The starting design is an 89-residue minibinder that lays its helix 2 across a mostly helical face of a bacterial DUF86 domain-containing protein, while its helix 4 rests against a neighbouring loop.

Target sequence: MKVDRDRVLAYITEIRASIDTLRNYAKLDRQAFLSSPITIRDTRYCFIIACQAAIDLCYHLNARLTKKAPTDYSNCFELLGESAHFNKEILKKMALMARLRNLLVHHYIKVDNERVYEKLKEIDCFEDFIKELETIIEN

Starting binder sequence: MIEKLIKGVKNPEERKLGYRFLREYEEVFEKAIKDKKEKNKKFRERLRIISRRISSLANKSIFKLARIFMKLIEAVKEGKDIVEVFENA

The two are predicted to dock like this:
Amino acid sequence: MKVDRDRVLAYITEIRASIDTLRNYAKLDRQAFLSSPITIRDTRYCFIIACQAAIDLCYHLNARLTKKAPTDYSNCFELLGESAHFNKEILKKMALMARLRNLLVHHYIKVDNERVYEKLKEIDCFEDFIKELETIIEN
Amino acid sequence: MIEKLIKGVKNPEERKLGYRFLREYEEVFEKAIKDKKEKNKKFRERLRIISRRISSLANKSIFKLARIFMKLIEAVKEGKDIVEVFENA
């Protein structure tokens, strides 16, 4: 059996819910974002949740489709480009998001709020990844 | 089996992620065994040997453990000795 469709849909739902919130915050200009501690904290949280769900999804795909074991969280996405017909530019962006998740969880003091705001401009990769995945599992 | 491996991971957030990560590979391993219909007593004893020796993997990263699972999955599919593959991993 290849993928567990129910599990994949659950991860997709979680990613989409988190990026919907992030897209709303992305509409704020820089000064409005940086002056709102509540928005900053929720943005950081939503990034962590979206990245975590994407990483869990990537583990599922590698265990079942590529038959490879990643060496770290960002390598997980890189392996999909080698074995499972994903667009490599989308996977490169997702690997960078996996690195952001590690920084936000383990080195949160070193990730300043301005850097978090700039990452809001890069969240389209989540939906791009989901759409590529949906095409692959439909076939 | 995974609970024993994860006890060596000290950071609580990495324990949660590591559990979900290793479960994905363990599920594929269990399916490979079931698909091969390995029910004989000799094969089950070899699985017990791996289970008892899993504690020797303390301090290994979850990524190394996933690689071991992949080697075991291939060993089952190819009919190789899973204890030998485990010990050489």

Along helix 2, binder residues L17, F21, Y25 and V28 cover a patch formed by target Y59, A63, A69, P70 and Y73. Salt bridges flank this patch: binder E14 pairs with target R101, binder R20 with target D56, and binder E24 and E27 with target R7. From helix 4, F63 and M70 meet the target loop running from K67 to D72. All structures and binding changes described here are computed by a model, and none is measured. Each design is made from the running best and compared with it.

The first design combines two swaps in helix 4, A66Q and E74D. A66 only grazes target A69, and E74 has no consistent partner. Predicted affinity falls, and the model cannot place the variant reliably. Glutamine may be too large so near the loop, or aspartate may weaken the helix, but the two effects are not separated.

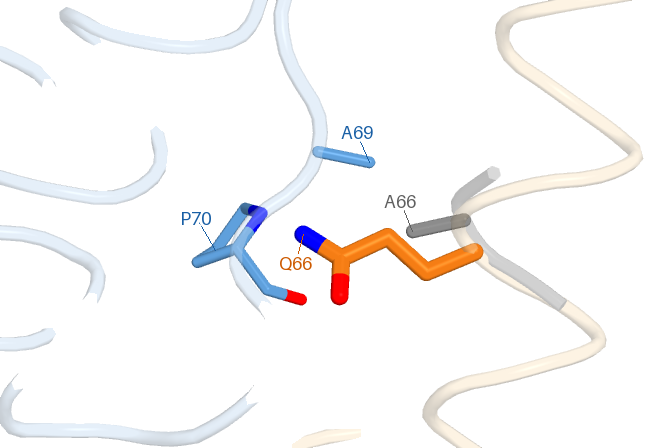
A66Q is overlaid on the earlier pose near target A69 and P70, with the old side chain gray, the new one orange and target residues blue. Only one of the repeated predictions is pictured each time, with dashes for its possible hydrogen bonds; the discussion ignores those that don't recur across predictions.

M70K replaces a helix 4 methionine that lies against target K67. The swap is predicted to impair binding, and no dependable bound structure emerges. Methionine can pack along the hydrocarbon part of a lysine, whereas a second lysine probably brings repulsion.

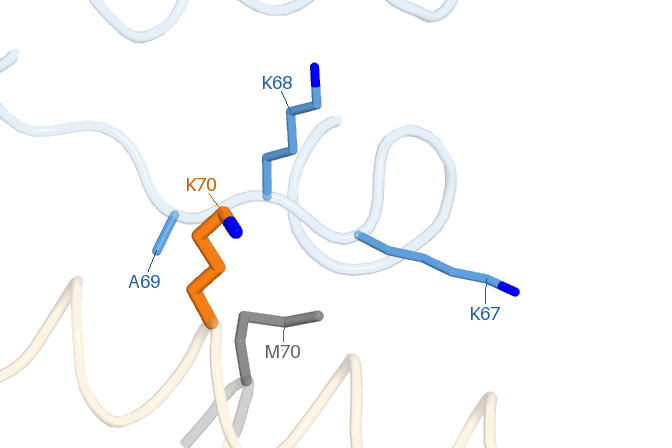
M70K is superimposed on the earlier pose beside target K67, K68 and A69.

In helix 2, V28A trims a valine that sits against target A63. Predicted affinity drops, and the binding geometry becomes uncertain. With only a small alanine opposite it, this position plausibly needs the extra methyl groups of valine to close the gap.

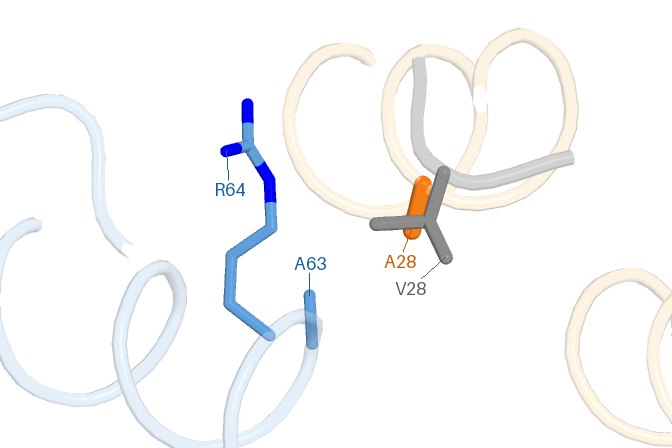
V28A is shown with target A63 and R64.

Y25Q and F63H together change two aromatic residues. Y25, in helix 2, lies against target A63, K68 and A69 and hydrogen-bonds to the K68 backbone, while F63 covers the target stretch from P70 to Y73. The pair lowers predicted affinity and leaves no reliable placement. Both replacements are smaller and more polar, so lost packing along the loop is a likely cause, though neither swap can be singled out.

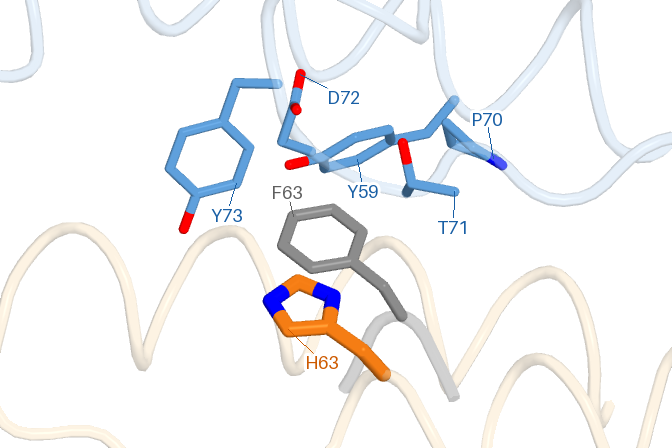
F63H is overlaid on the earlier pose among target Y59, P70, T71, D72 and Y73.

Y25S alone alters the tyrosine that spans target A63, K68 and A69. Binding is predicted to weaken, and the complex cannot be modelled with confidence. Serine keeps a hydroxyl, but it is probably too short to reach the target backbone or fill the space left by the ring. The starting design remains the running best.

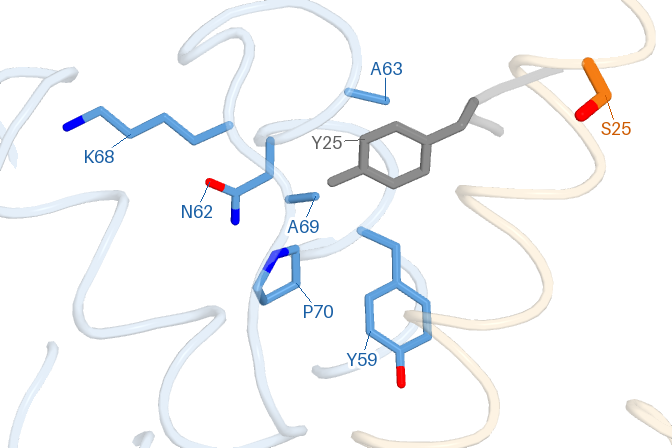
Y25S is set on the earlier pose with target Y59, N62, A63, K68, A69 and P70.

The next design pairs I62P with R67E in helix 4. I62 lightly touches target Y73, and R67 brushes target A69 and T71. Predicted affinity rises, and this design becomes the running best. P62 has no steady contact, E67 only skims target A69, and binder E14 loses its hydrogen bonds to target Y73 and H106, so the contacts do not explain the gain. Glutamate may suit the lysine-bearing loop better than arginine, or proline may adjust the helix, but neither is tested alone.

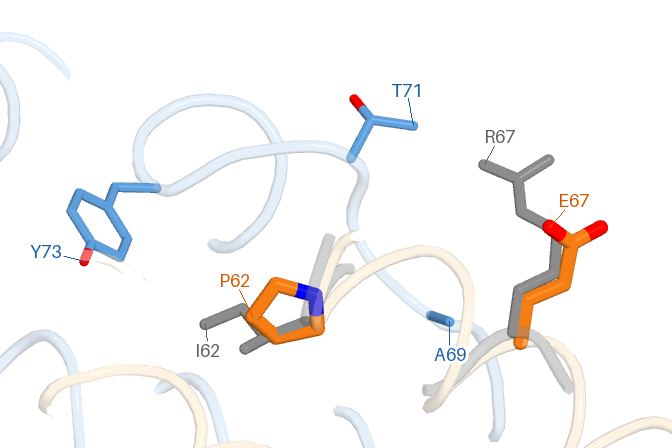
I62P and R67E are shown with target A69, T71 and Y73.

A32K puts a lysine at a helix 2 position that has no regular contact with the target. Predicted affinity falls sharply, and no trustworthy pose is found. No direct contact accounts for this, although a long, charged side chain might disturb the binder's own packing.

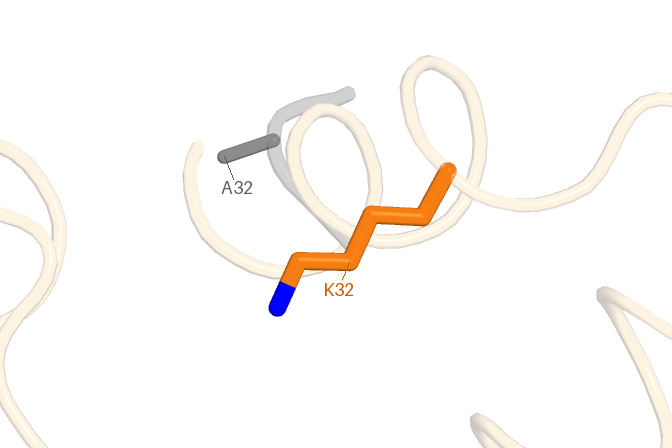
A32K is overlaid on the earlier pose, with no target residue near enough to be drawn.

V28A is now made in the current running best, where the valine touches target M1 as well as A63. It is predicted to impair binding severely, again without a well-defined complex. A loss in both backgrounds supports the idea that alanine is too small here.

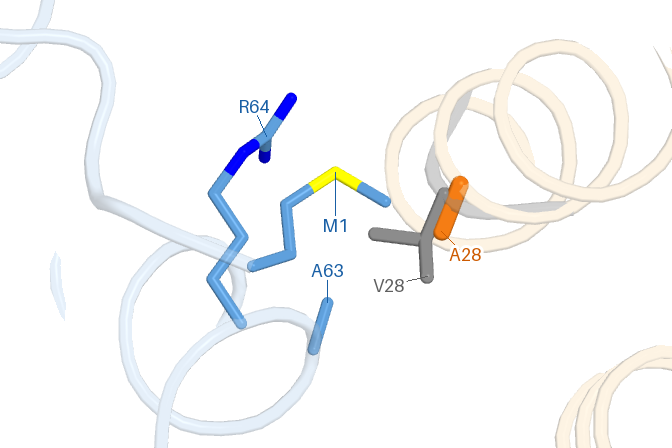
V28A is superimposed on the earlier pose near target M1, A63 and R64.

K31E reverses the charge of a helix 2 lysine that rests on target M1. The swap is predicted to improve binding and is carried forward. E31 forms a salt bridge with target R64, while binder Y25 gains contact with target P70 and binder F63 loses contact with target Y73. The new charge pair is the simplest explanation, since an acid suits the neighbourhood of an arginine better than a base does.

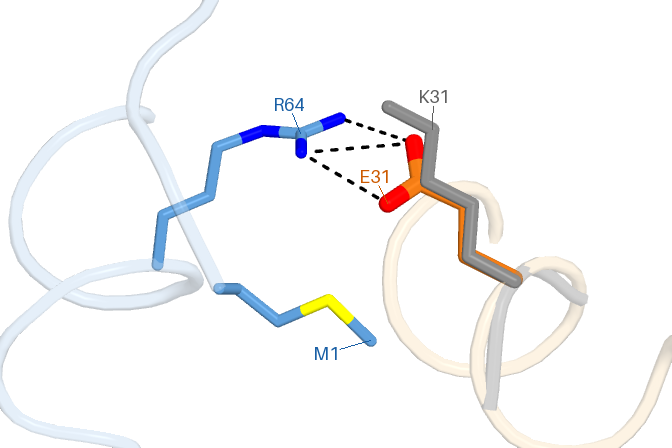
K31E is shown with target M1 and R64.

Y25H changes the tyrosine that now packs against target A63, K68, A69 and P70 and still hydrogen-bonds to the K68 backbone. A large fall in predicted affinity follows, with the binder's position unresolved. Histidine is aromatic but shorter and more polar. Taken with the glutamine and serine designs, this suggests that the site depends on both the breadth of the tyrosine ring and the reach of its hydroxyl.

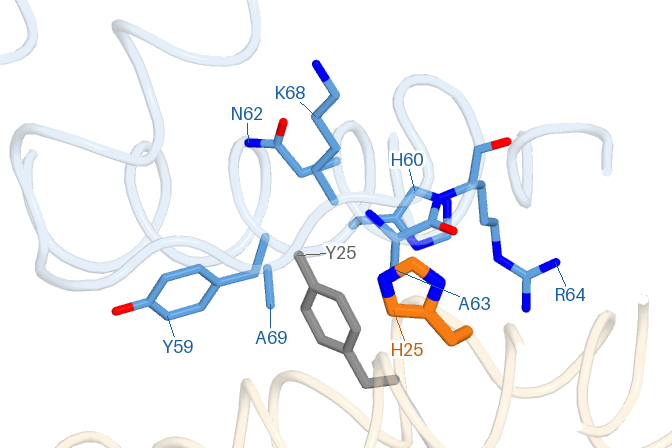
Y25H is overlaid on the earlier pose among target Y59, H60, N62, A63, R64, K68 and A69.

R23Y and E67L are made together. R23, in helix 2, sits close to the like-charged target R7, and E67 makes only glancing contact with target A69. Predicted affinity drops steeply, and the model settles on no clear arrangement. Any relief of repulsion is apparently outweighed, perhaps by the bulk of tyrosine or the loss of the acid at position 67, but the contacts cannot say which.

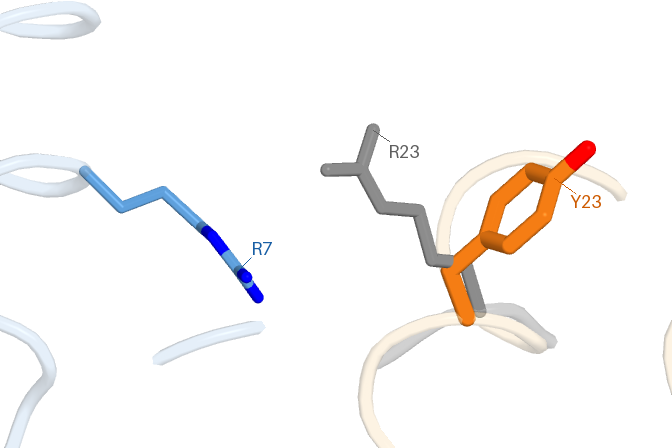
R23Y is shown beside target R7.

F21M exchanges a helix 2 phenylalanine that packs against target Y59 and P70. Predicted affinity rises, making this the running best. Methionine keeps the same partners, and binder F63 regains its contact with target Y73. A flexible hydrophobic chain may fit here more easily than a rigid ring, letting its neighbours settle.

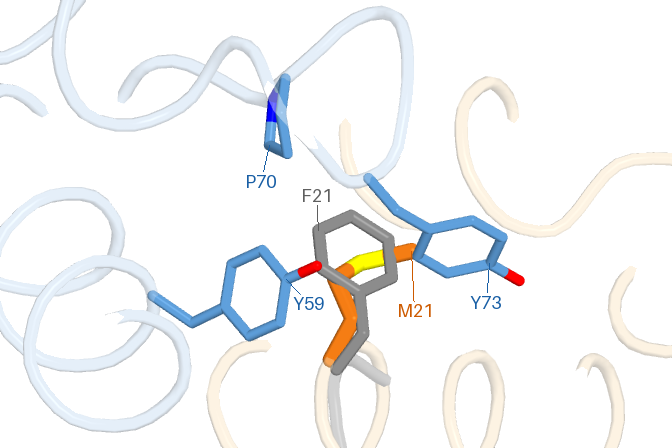
F21M is shown with target Y59, P70 and Y73.

E24Y and V28W introduce two large rings into helix 2. E24 forms a salt bridge with target R7, hydrogen-bonds to target Y11 and H60, and lies against target Y59 and H60. V28 touches target M1, A63 and R64. The design is predicted to bind far more weakly and has no credible docked structure. Lost polar contacts and crowding are both plausible, and their shares are unknown.

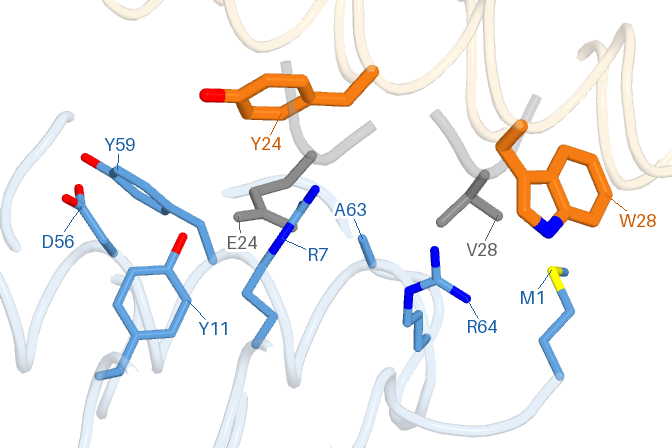
E24Y and V28W are set on the earlier pose with target M1, R7, Y11, D56, Y59, A63 and R64.

E27R reverses the charge of a helix 2 glutamate that bridges target R7 and R64. The swap is predicted to impair binding greatly, and the variant cannot be positioned with any certainty. An arginine between two target arginines would be expected to turn attraction into repulsion.

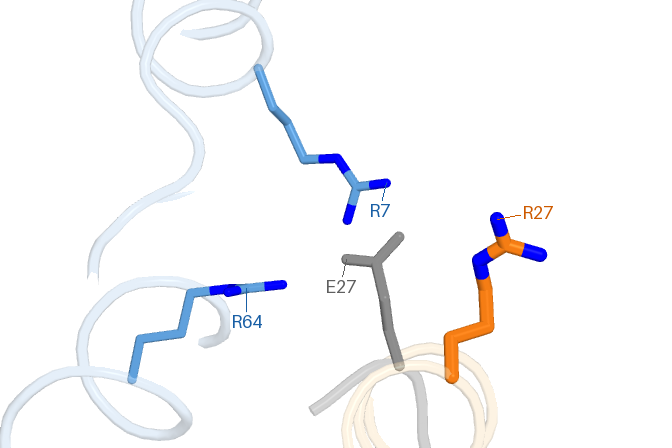
E27R is overlaid on the earlier pose with target R7 and R64.

E24I changes only the glutamate that engages target R7, Y11, Y59 and H60. Predicted affinity falls a long way, with no reliable model of the complex. Isoleucine can pack, but its side chain offers neither a charge nor hydrogen bonds. Both designs that remove this carboxylate fare poorly, which suggests that its polar network anchors helix 2.

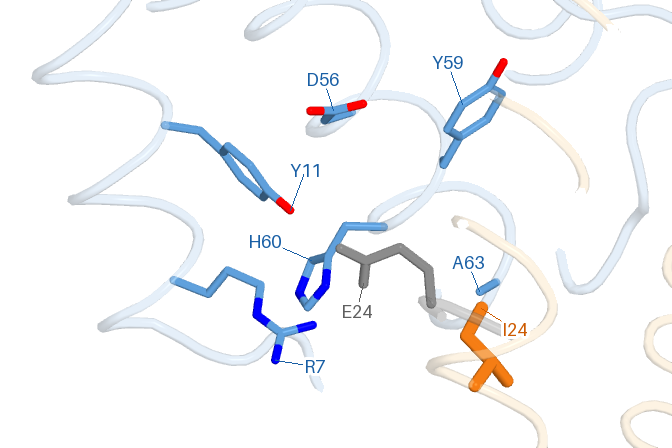
E24I is superimposed on the earlier pose among target R7, Y11, D56, Y59, H60 and A63.

G18A adds a methyl group to a helix 2 glycine whose backbone hydrogen-bonds to target Y73. Binding is predicted to improve, and the swap joins the running best. A18 itself has no stable target contact. Nearby, binder E14 regains a hydrogen bond to target Y73 and a salt bridge with target R101, and binder N11 comes to rest on target H106. Binder E13 gives up the contacts it had acquired with target R101, V105 and H106. Alanine favors a helix more than glycine does, so it may steady this segment in a better position.

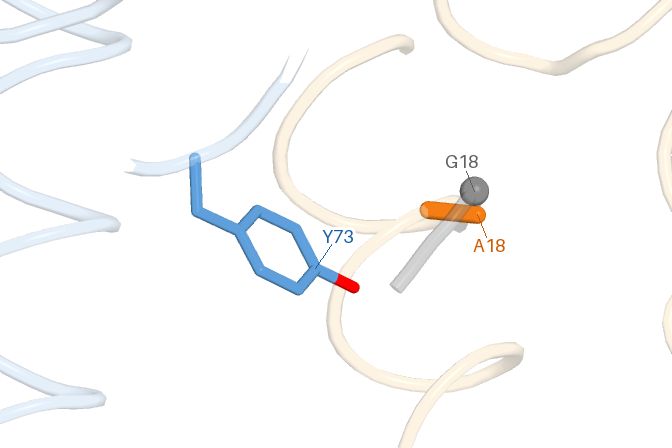
G18A is shown beside target Y73.

E14Q removes the charge from the helix 2 glutamate that pairs with target R101 and both packs against and hydrogen-bonds to target Y73 and H106. Predicted affinity falls. Q14 merely brushes target H106, and binder E13 takes over the salt bridge with target R101 and touches target V105. Binder N11 and L17 lose contact with target H106 and Q52, respectively, though binder E24 regains its hydrogen bond to target Y11. Because glutamine is nearly the same size as glutamate, the charge is probably what holds this arrangement together.

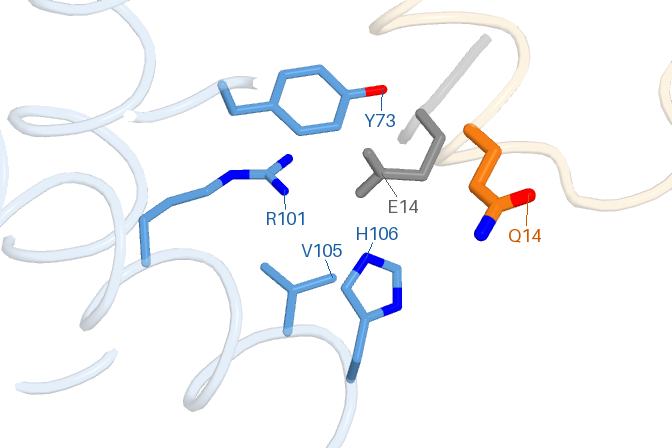
E14Q is shown with target Y73, R101, V105 and H106.

N11Y enlarges a binder loop residue that lies against target H106. Predicted affinity is essentially unchanged, and the running best keeps its asparagine. The tyrosine meets the same histidine, and binder E13 gains contact with target V105. This peripheral site appears to have room for a ring without rewarding it.

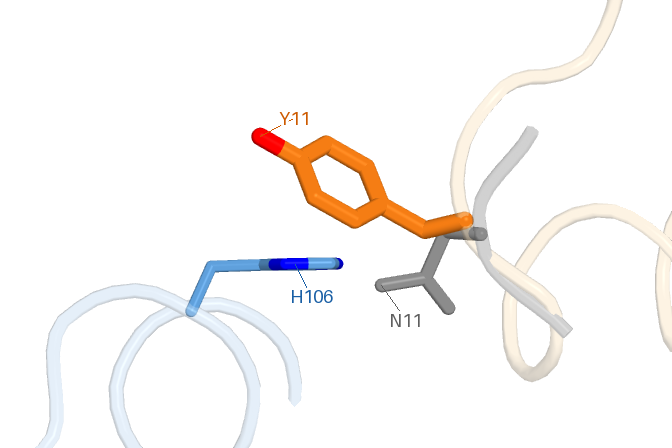
N11Y is shown beside target H106.

F63E places an acid where the helix 4 phenylalanine covers target P70, T71, D72 and Y73. It is predicted to impair binding severely. E63 only grazes target P70 and T71, and binder Y25 slips off target P70. New contacts from binder E24 to target Y11 and from binder V28 to target M1 do not compensate. Glutamate probably loses the broad nonpolar packing and may be repelled by target D72, and the earlier design containing F63H is consistent with a need for a nonpolar ring.

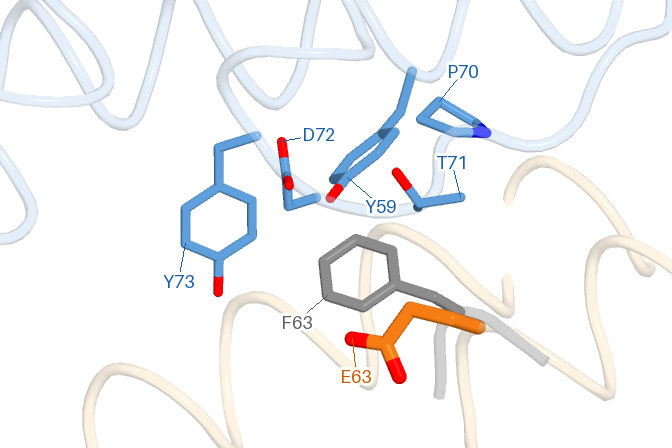
F63E is shown with target Y59, P70, T71, D72 and Y73.

The best design overall carries G18A, F21M, K31E, I62P and R67E. Its predicted affinity is far higher than that of the starting design, and its interface is modelled with confidence.

Final binder sequence: MIEKLIKGVKNPEERKLAYRMLREYEEVFEEAIKDKKEKNKKFRERLRIISRRISSLANKSPFKLAEIFMKLIEAVKEGKDIVEVFENA

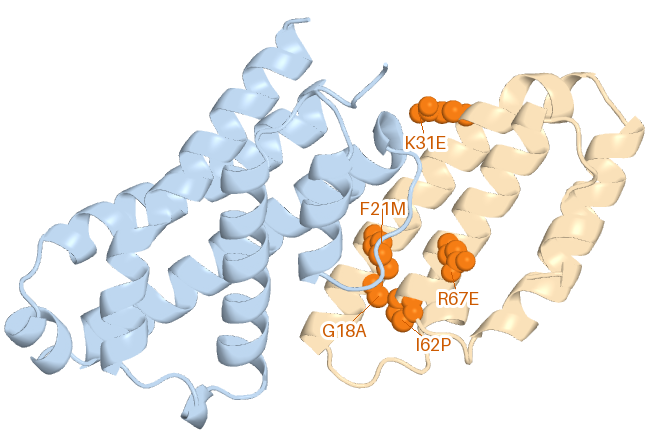
The whole final complex is shown with the target pale blue, the binder pale orange and the side chains that differ from the start as orange spheres.

Against this target, the predictions favor a closely fitted hydrophobic centre with acidic residues on either side. In the centre they favor tyrosine at binder position 25, reaching the backbone of target K68, and phenylalanine at 63, covering target P70 to Y73. Valine at 28 suits target A63, methionine at 21 suits target Y59, and methionine at 70 lies along target K67 and K68. On one side, glutamates at 24, 27 and 31 complement the target patch of R7, H60 and R64. On the other, glutamate at 14 ties together target Y73, R101 and H106, apparently helped by alanine at 18. Binder L17 and the salt bridge from binder R20 to target D56 persist but are untested, P62 and E67 are supported only as a pair, and position 11 accepts asparagine or tyrosine.

The predictions disfavor positive charge at 27, 32 or 70, loss of the acid at 14 or 24, smaller or more polar residues at 25 or 63, and alanine at 28. Large rings at 24 and 28 are also disfavored, at least in combination.